# Fitting a nanobody to a fibronectin type III domain

The surface covered by this nanobody consisted mostly of β-strands, with a few adjoining loop residues. It belonged to a fibronectin type III domain-containing protein from Nocardioides, and it offered aromatic, aliphatic and charged side chains alongside exposed backbone.

Target sequence: MNSLKKAALGAGVTLMAAGGSLFAVPAAHAAPAPVGSVVANRTEPGVCTVRWTYGPTDVFFDLKETDLYTGEVRNAVYAGTVRRAVFTFRNGTHRFRYAVRVSKGGEVSTWKSDICEKA

Starting nanobody (VHH): QVQLVESGGGLVQPGGSLRLSCVDSRSISSIIQANWYRQAPGKERELVAALAPGGGTRYADSVKGRFTISRDNAKNTVYLQMRDLKPEDTAVYYCNLITRYDTRPGPWGQGTQVTVSS

All structures and changes in binding described here were computed, not measured. Residues are numbered sequentially along each chain, without an antibody numbering scheme.

In the starting model, binder Q33, N35 and Y37 hydrogen-bonded to the backbone of target V77. The binder's CDR2 lay against target F60, while its CDR3 reached target A76, Y78, R84, V86 and F87. Each mutant was made from, and compared with, the best design up to that point, called the current lead.

## T103→S

Computed binding went down with T103→S in CDR3. The threonine had hydrogen-bonded to the backbone of target R84 and, through its own backbone, to target Y78. Serine keeps the hydroxyl but lacks the methyl group, which may have helped shape the loop. The mutant could not be placed reliably on the target, so that explanation remained a guess.

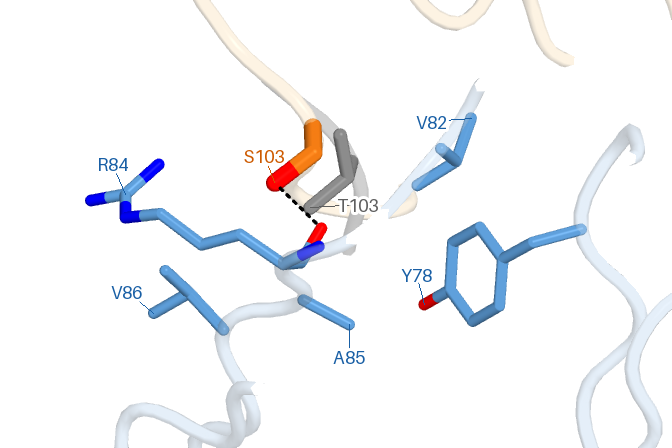
T103→S near target Y78, R84 and V86, with the old side chain in gray, the new one in orange and target residues in blue. Only one of the repeated predictions is pictured each time, with dashes for its possible hydrogen bonds; the text follows the consensus of the predictions, so the two can differ.

## N35→D and T57→R

Together, N35→D and T57→R lowered computed binding. Binder N35 had bonded to the backbone of target V77, while binder T57 only grazed target F60. No dependable pose emerged for the mutant. Aspartate lacks asparagine's hydrogen-bond donor and is costly to bury, a plausible cause, although the pair did not separate the two effects.

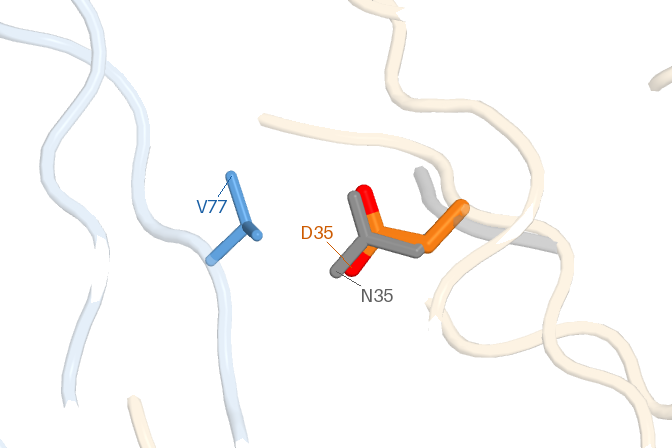
N35→D beside target V77.

## G56→M

With G56→M in CDR2, computed binding went up, and the mutant became the current lead. Glycine had hardly reached target F60, whereas methionine lay against target D58, V59 and F60. Its long, flexible, nonpolar side chain probably covered surface that glycine had left open.

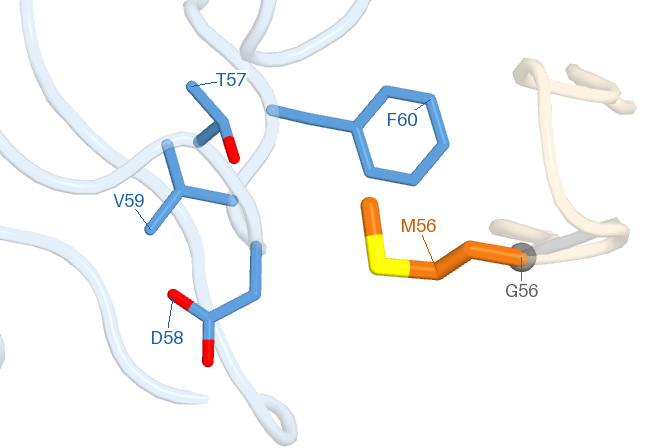
G56→M with target D58, V59 and F60.

## Q33→E and R58→I

The combination of Q33→E and R58→I sent computed binding far down. Binder Q33 had hydrogen-bonded to the backbone of target V77 and A79, and binder R58 had formed a salt bridge with target D62. Glutamate cannot donate hydrogen bonds as glutamine does, and isoleucine has no charge. Either loss could have mattered, but the mutant gave no trustworthy pose to inspect.

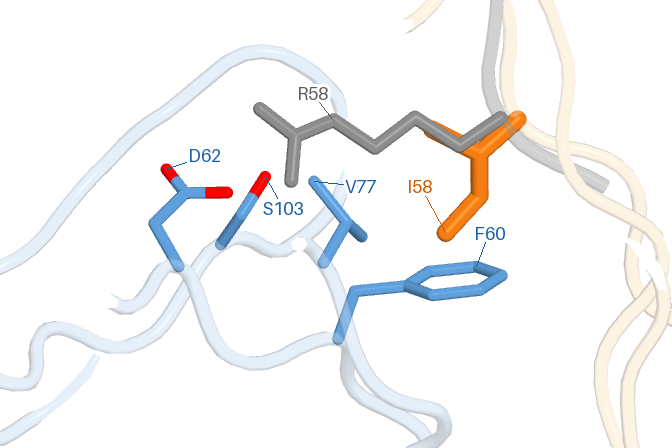
R58→I near target F60, D62 and V77, with the mutant laid onto the earlier design's pose.

## P53→S

Computed binding held about level after P53→S, and proline was retained. This CDR2 residue had only brushed target A79 and T81, and serine made no lasting contact. Apparently there was little here to lose.

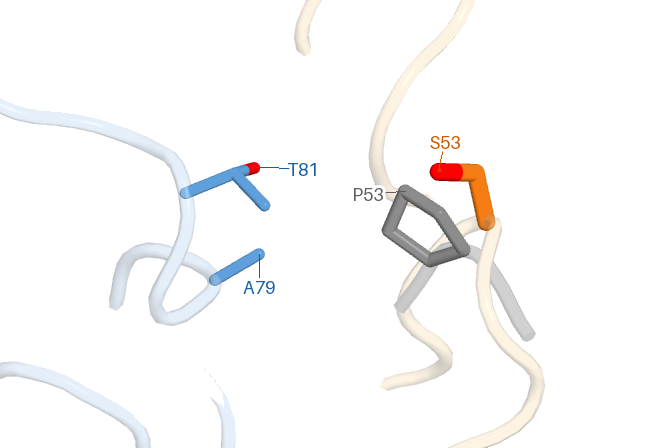
P53→S near target A79 and T81.

## P105→Y

P105→Y in CDR3 drove computed binding sharply up and joined M56 in the current lead. Proline had rested on target A76 and F87. Tyrosine kept those contacts, extended to target R74 and N75, and hydrogen-bonded to the N75 backbone. Its own backbone bonded to target Y78 and to the backbone of target V86.

Nearby, binder Y37 gained contact with target A76, and binder T103 now bonded to the target V86 backbone through its own backbone. The benefit probably had two sources: a large ring covered more surface, and removing proline freed a backbone NH for hydrogen bonding.

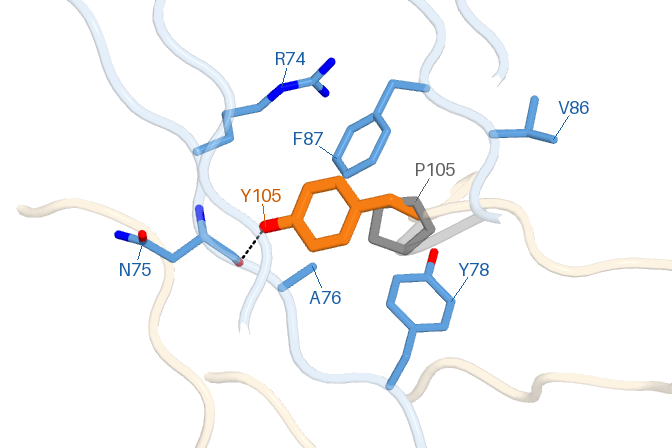
P105→Y among target R74, N75, A76, Y78, V86 and F87.

## Y105→Q

Computed binding fell steeply with Y105→Q. Glutamine touched target A76 and Y78 and bonded to the backbone of target V77, but gave up tyrosine's contacts with target R74, N75 and F87. Binder residues 103 and 105 both lost their backbone pairing with target V86. A flexible polar chain seemed unable to seat the loop as the ring had.

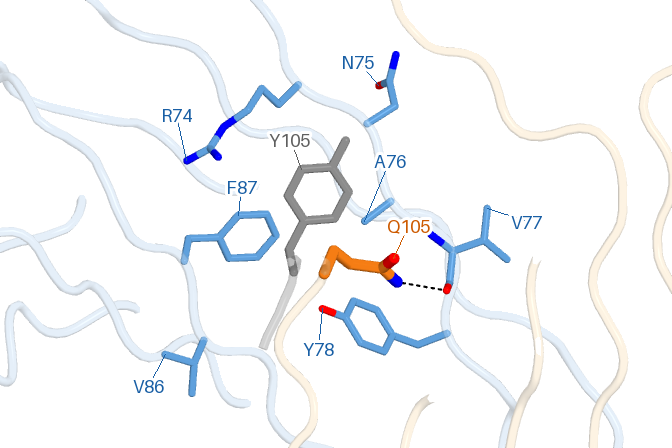
Y105→Q with target R74 through Y78, V86 and F87.

## R58→Y

R58→Y in CDR2 brought computed binding down. Tyrosine still lay against target F60 and V77, but the salt bridge to target D62 became an ordinary hydrogen bond. Elsewhere, binder Y37 lost its bond to the target V77 backbone, and binder Y105 lost its hold on target N75. With local packing preserved, the result suggested that arginine's charge mattered.

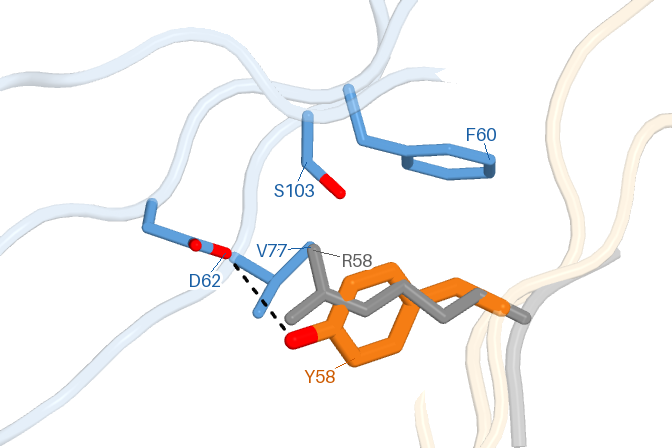
R58→Y beside target F60, D62 and V77.

## Q33→P

After Q33→P in CDR1, computed binding went far down. Besides its bonds to the target backbone, glutamine had pressed against target Y78 and A79. The mutant's position on the target was uncertain. Proline offers no side-chain hydrogen bonds and restricts the backbone, so lost contacts or a distorted loop could have been responsible.

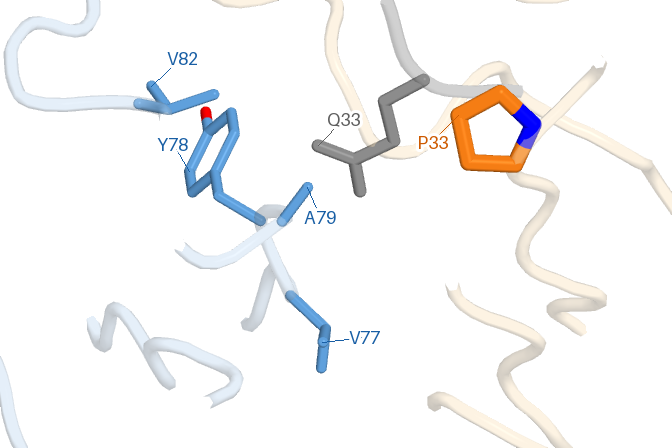
Q33→P near target V77, Y78 and A79.

## I98→H and Y105→S

A large drop in computed binding followed I98→H with Y105→S. Histidine preserved isoleucine's contact with target Y78. Serine still met target F87 and paired with the target V86 backbone, but no longer reached target R74, N75 or A76. New hydrogen bonds from binder N35 and R45 did not compensate. Loss of the ring was a likely cause, though histidine may have contributed.

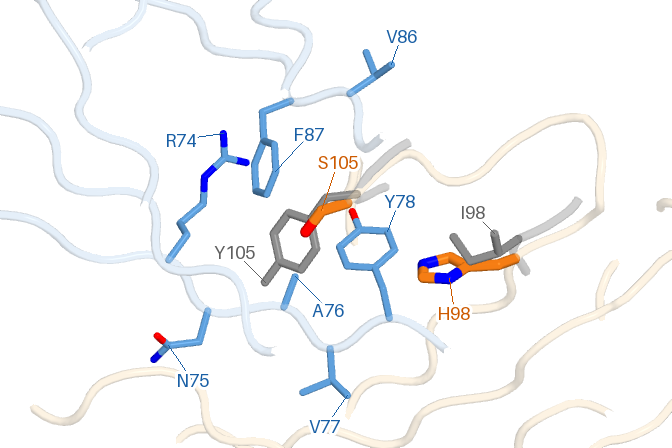
I98→H and Y105→S with target R74 through Y78, V86 and F87.

## Y101→E

Y101→E left computed binding essentially unchanged and was not carried forward. Both side chains only skimmed target R84. Glutamate can pair with arginine, but no salt bridge formed here, so an opposite charge in the neighborhood was apparently not enough.

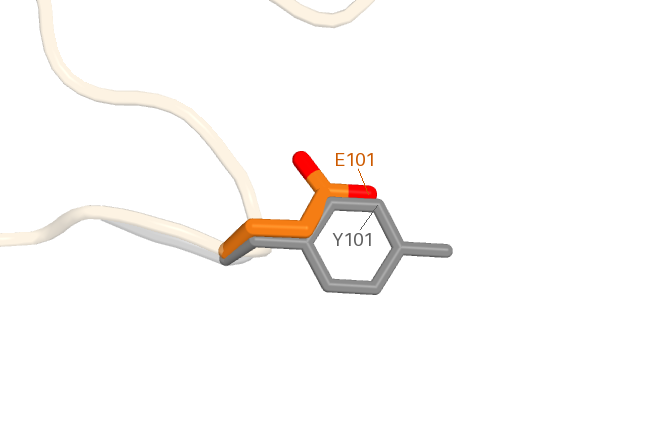
Y101→E, with no target residue close enough to be drawn.

## Y105→M

With Y105→M, computed binding dropped sharply. Methionine retained contact with target R74, A76 and F87 and the backbone pairing with target V86. It lost the contacts with target N75 and the bond to target Y78, while binder R58 slipped off target V77. Nonpolar bulk alone therefore seemed a poor substitute for tyrosine's rigid ring and hydroxyl.

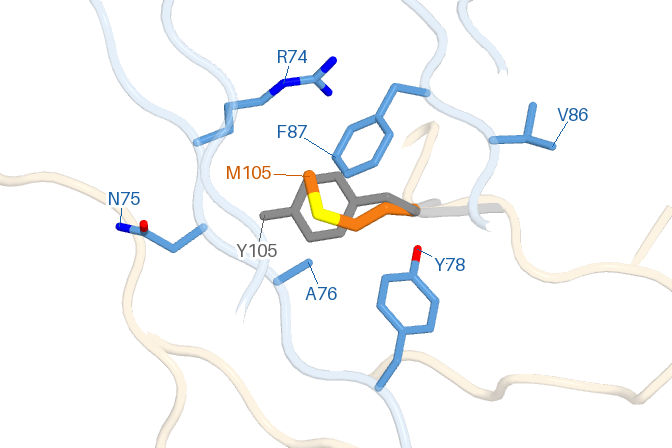
Y105→M among target R74, N75, A76, Y78, V86 and F87.

## A34→S and T57→R

Computed binding rose with A34→S and T57→R, and both entered the current lead. The contacts did not explain the gain: binder position 34 had no persistent target contact with either residue, and binder position 57 still only grazed target F60. Neither replacement could be credited alone. The result did hint that N35→D had been the liability when paired with T57→R earlier.

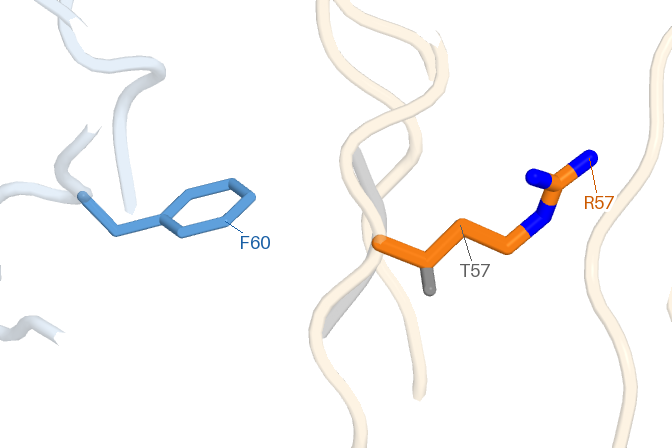
Binder T57→R near target F60.

## I32→N

I32→N in CDR1 made little difference to computed binding, so isoleucine stayed. Its packing against target V82 gave way to glancing contacts with target A79, T81 and V82. That nonpolar contact apparently contributed little.

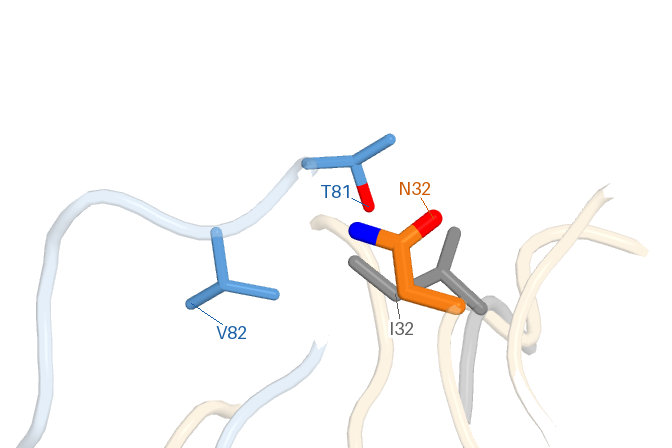
I32→N beside target T81 and V82.

## I98→V

Computed binding stayed about the same with I98→V, and the current lead was kept. Valine, also branched and nonpolar but one carbon smaller, rested on target Y78 as isoleucine had. The extra carbon seemed dispensable.

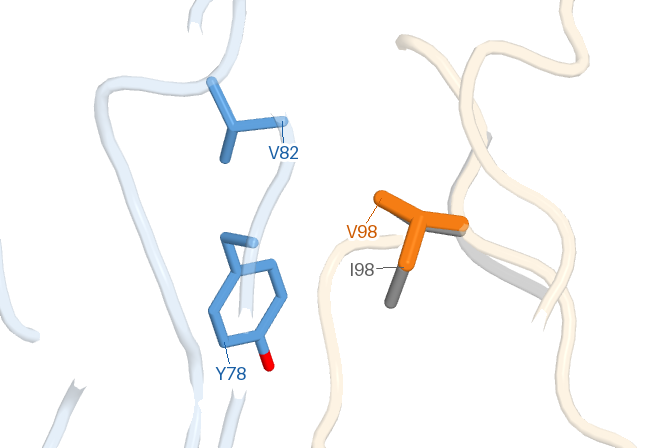
I98→V with target Y78 and V82.

## R57→W and R58→M

Pairing R57→W with R58→M pushed computed binding far down. Tryptophan, like the arginine before it, scarcely met target F60. Methionine maintained the packing on target F60 and V77 but could not form the salt bridge to target D62. This again pointed to the charge at binder position 58, although a cost from R57→W could not be excluded.

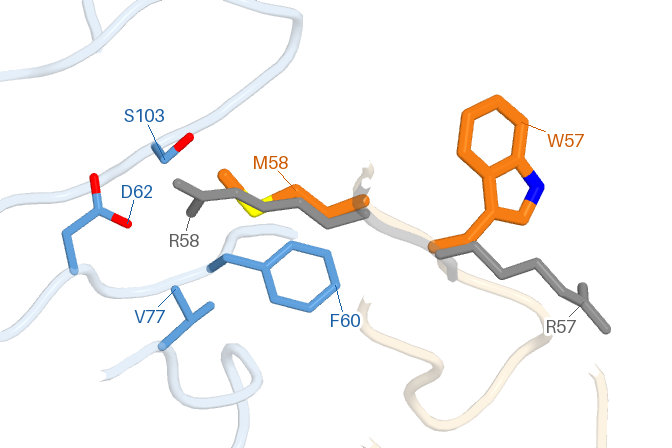
R57→W and R58→M near target F60, D62 and V77.

## I98→R and Y105→R

Computed binding went down steeply under I98→R and Y105→R. Binder R98 still touched target Y78. Binder R105 kept tyrosine's packing partners and its bond to the target N75 backbone, but lost the bonds to target Y78 and V86 and brought positive charge close to target R74. Binder T103 also lost its bond to target R84. Repulsion, or the cost of burying either arginine, may have outweighed the retained packing.

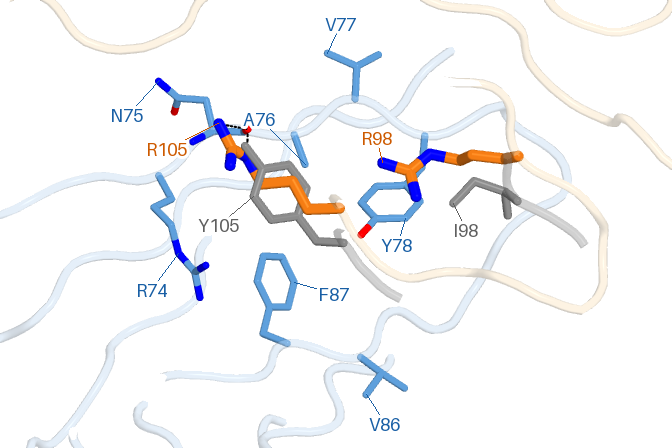
I98→R and Y105→R with target R74 through Y78, V86 and F87.

## I32→L and R58→G

The mutant carrying I32→L and R58→G showed a large fall in computed binding. Leucine preserved the contact with target V82. Glycine lost the salt bridge to target D62 and the contact with target V77, and only just reached target F60. New packing by binder A50 and T103 did not make up the difference. Removing arginine was the likelier cause, though it was not tested alone.

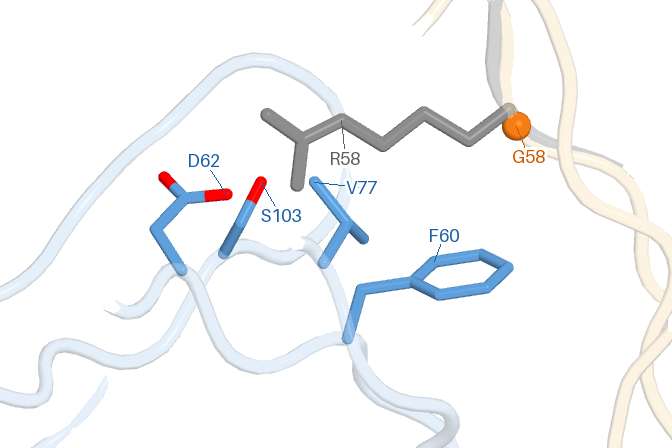
R58→G near target F60, D62 and V77.

## The design with A34→S, G56→M, T57→R and P105→Y

The best design overall carried these four replacements. Its computed binding was far above that of the starting nanobody, and its interface was predicted with confidence.

Final sequence: QVQLVESGGGLVQPGGSLRLSCVDSRSISSIIQSNWYRQAPGKERELVAALAPGGMRRYADSVKGRFTISRDNAKNTVYLQMRDLKPEDTAVYYCNLITRYDTRYGPWGQGTQVTVSS

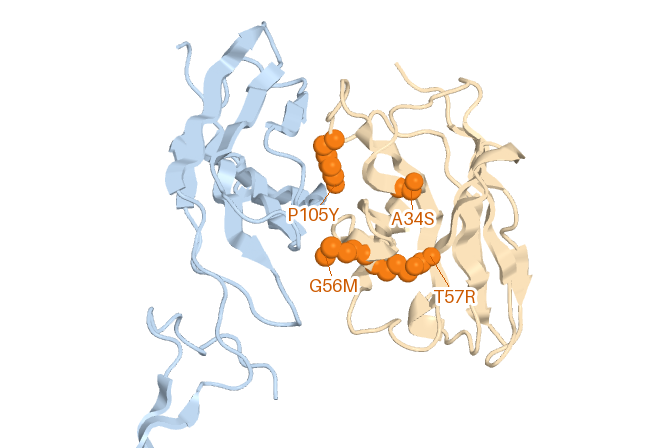
The whole final complex, with the target in pale blue, the binder in pale orange and side chains that differ from the start as orange spheres.

## What this target wants from a binder

The predictions favored tyrosine at binder position 105, where it covered target R74, N75, A76 and F87 while its backbone paired with target V86. Proline, glutamine and methionine all fared far worse, as did double mutants containing serine or arginine there. Nearby in the binder, threonine was preferred to serine at 103, and either isoleucine or valine served at 98 against target Y78.

In CDR2, the predictions favored methionine at 56 over target D58, V59 and F60, and arginine at 58, which combined packing with a salt bridge to target D62. Every mutant lacking that arginine lost computed binding. In CDR1, they favored glutamine at 33 for hydrogen bonding to the target backbone, and retaining asparagine at 35. Binder S34 and R57 helped as a pair for unclear reasons, while binder positions 32, 53 and 101 tolerated the single replacements tried.

The changes to avoid, on these predictions, were losing the binder's Y105 or R58, trimming T103 to serine, and placing proline at 33. Acidic residues at 33 or 35 and arginine at 98 or 105 also looked unfavorable, although that evidence came only from double mutants.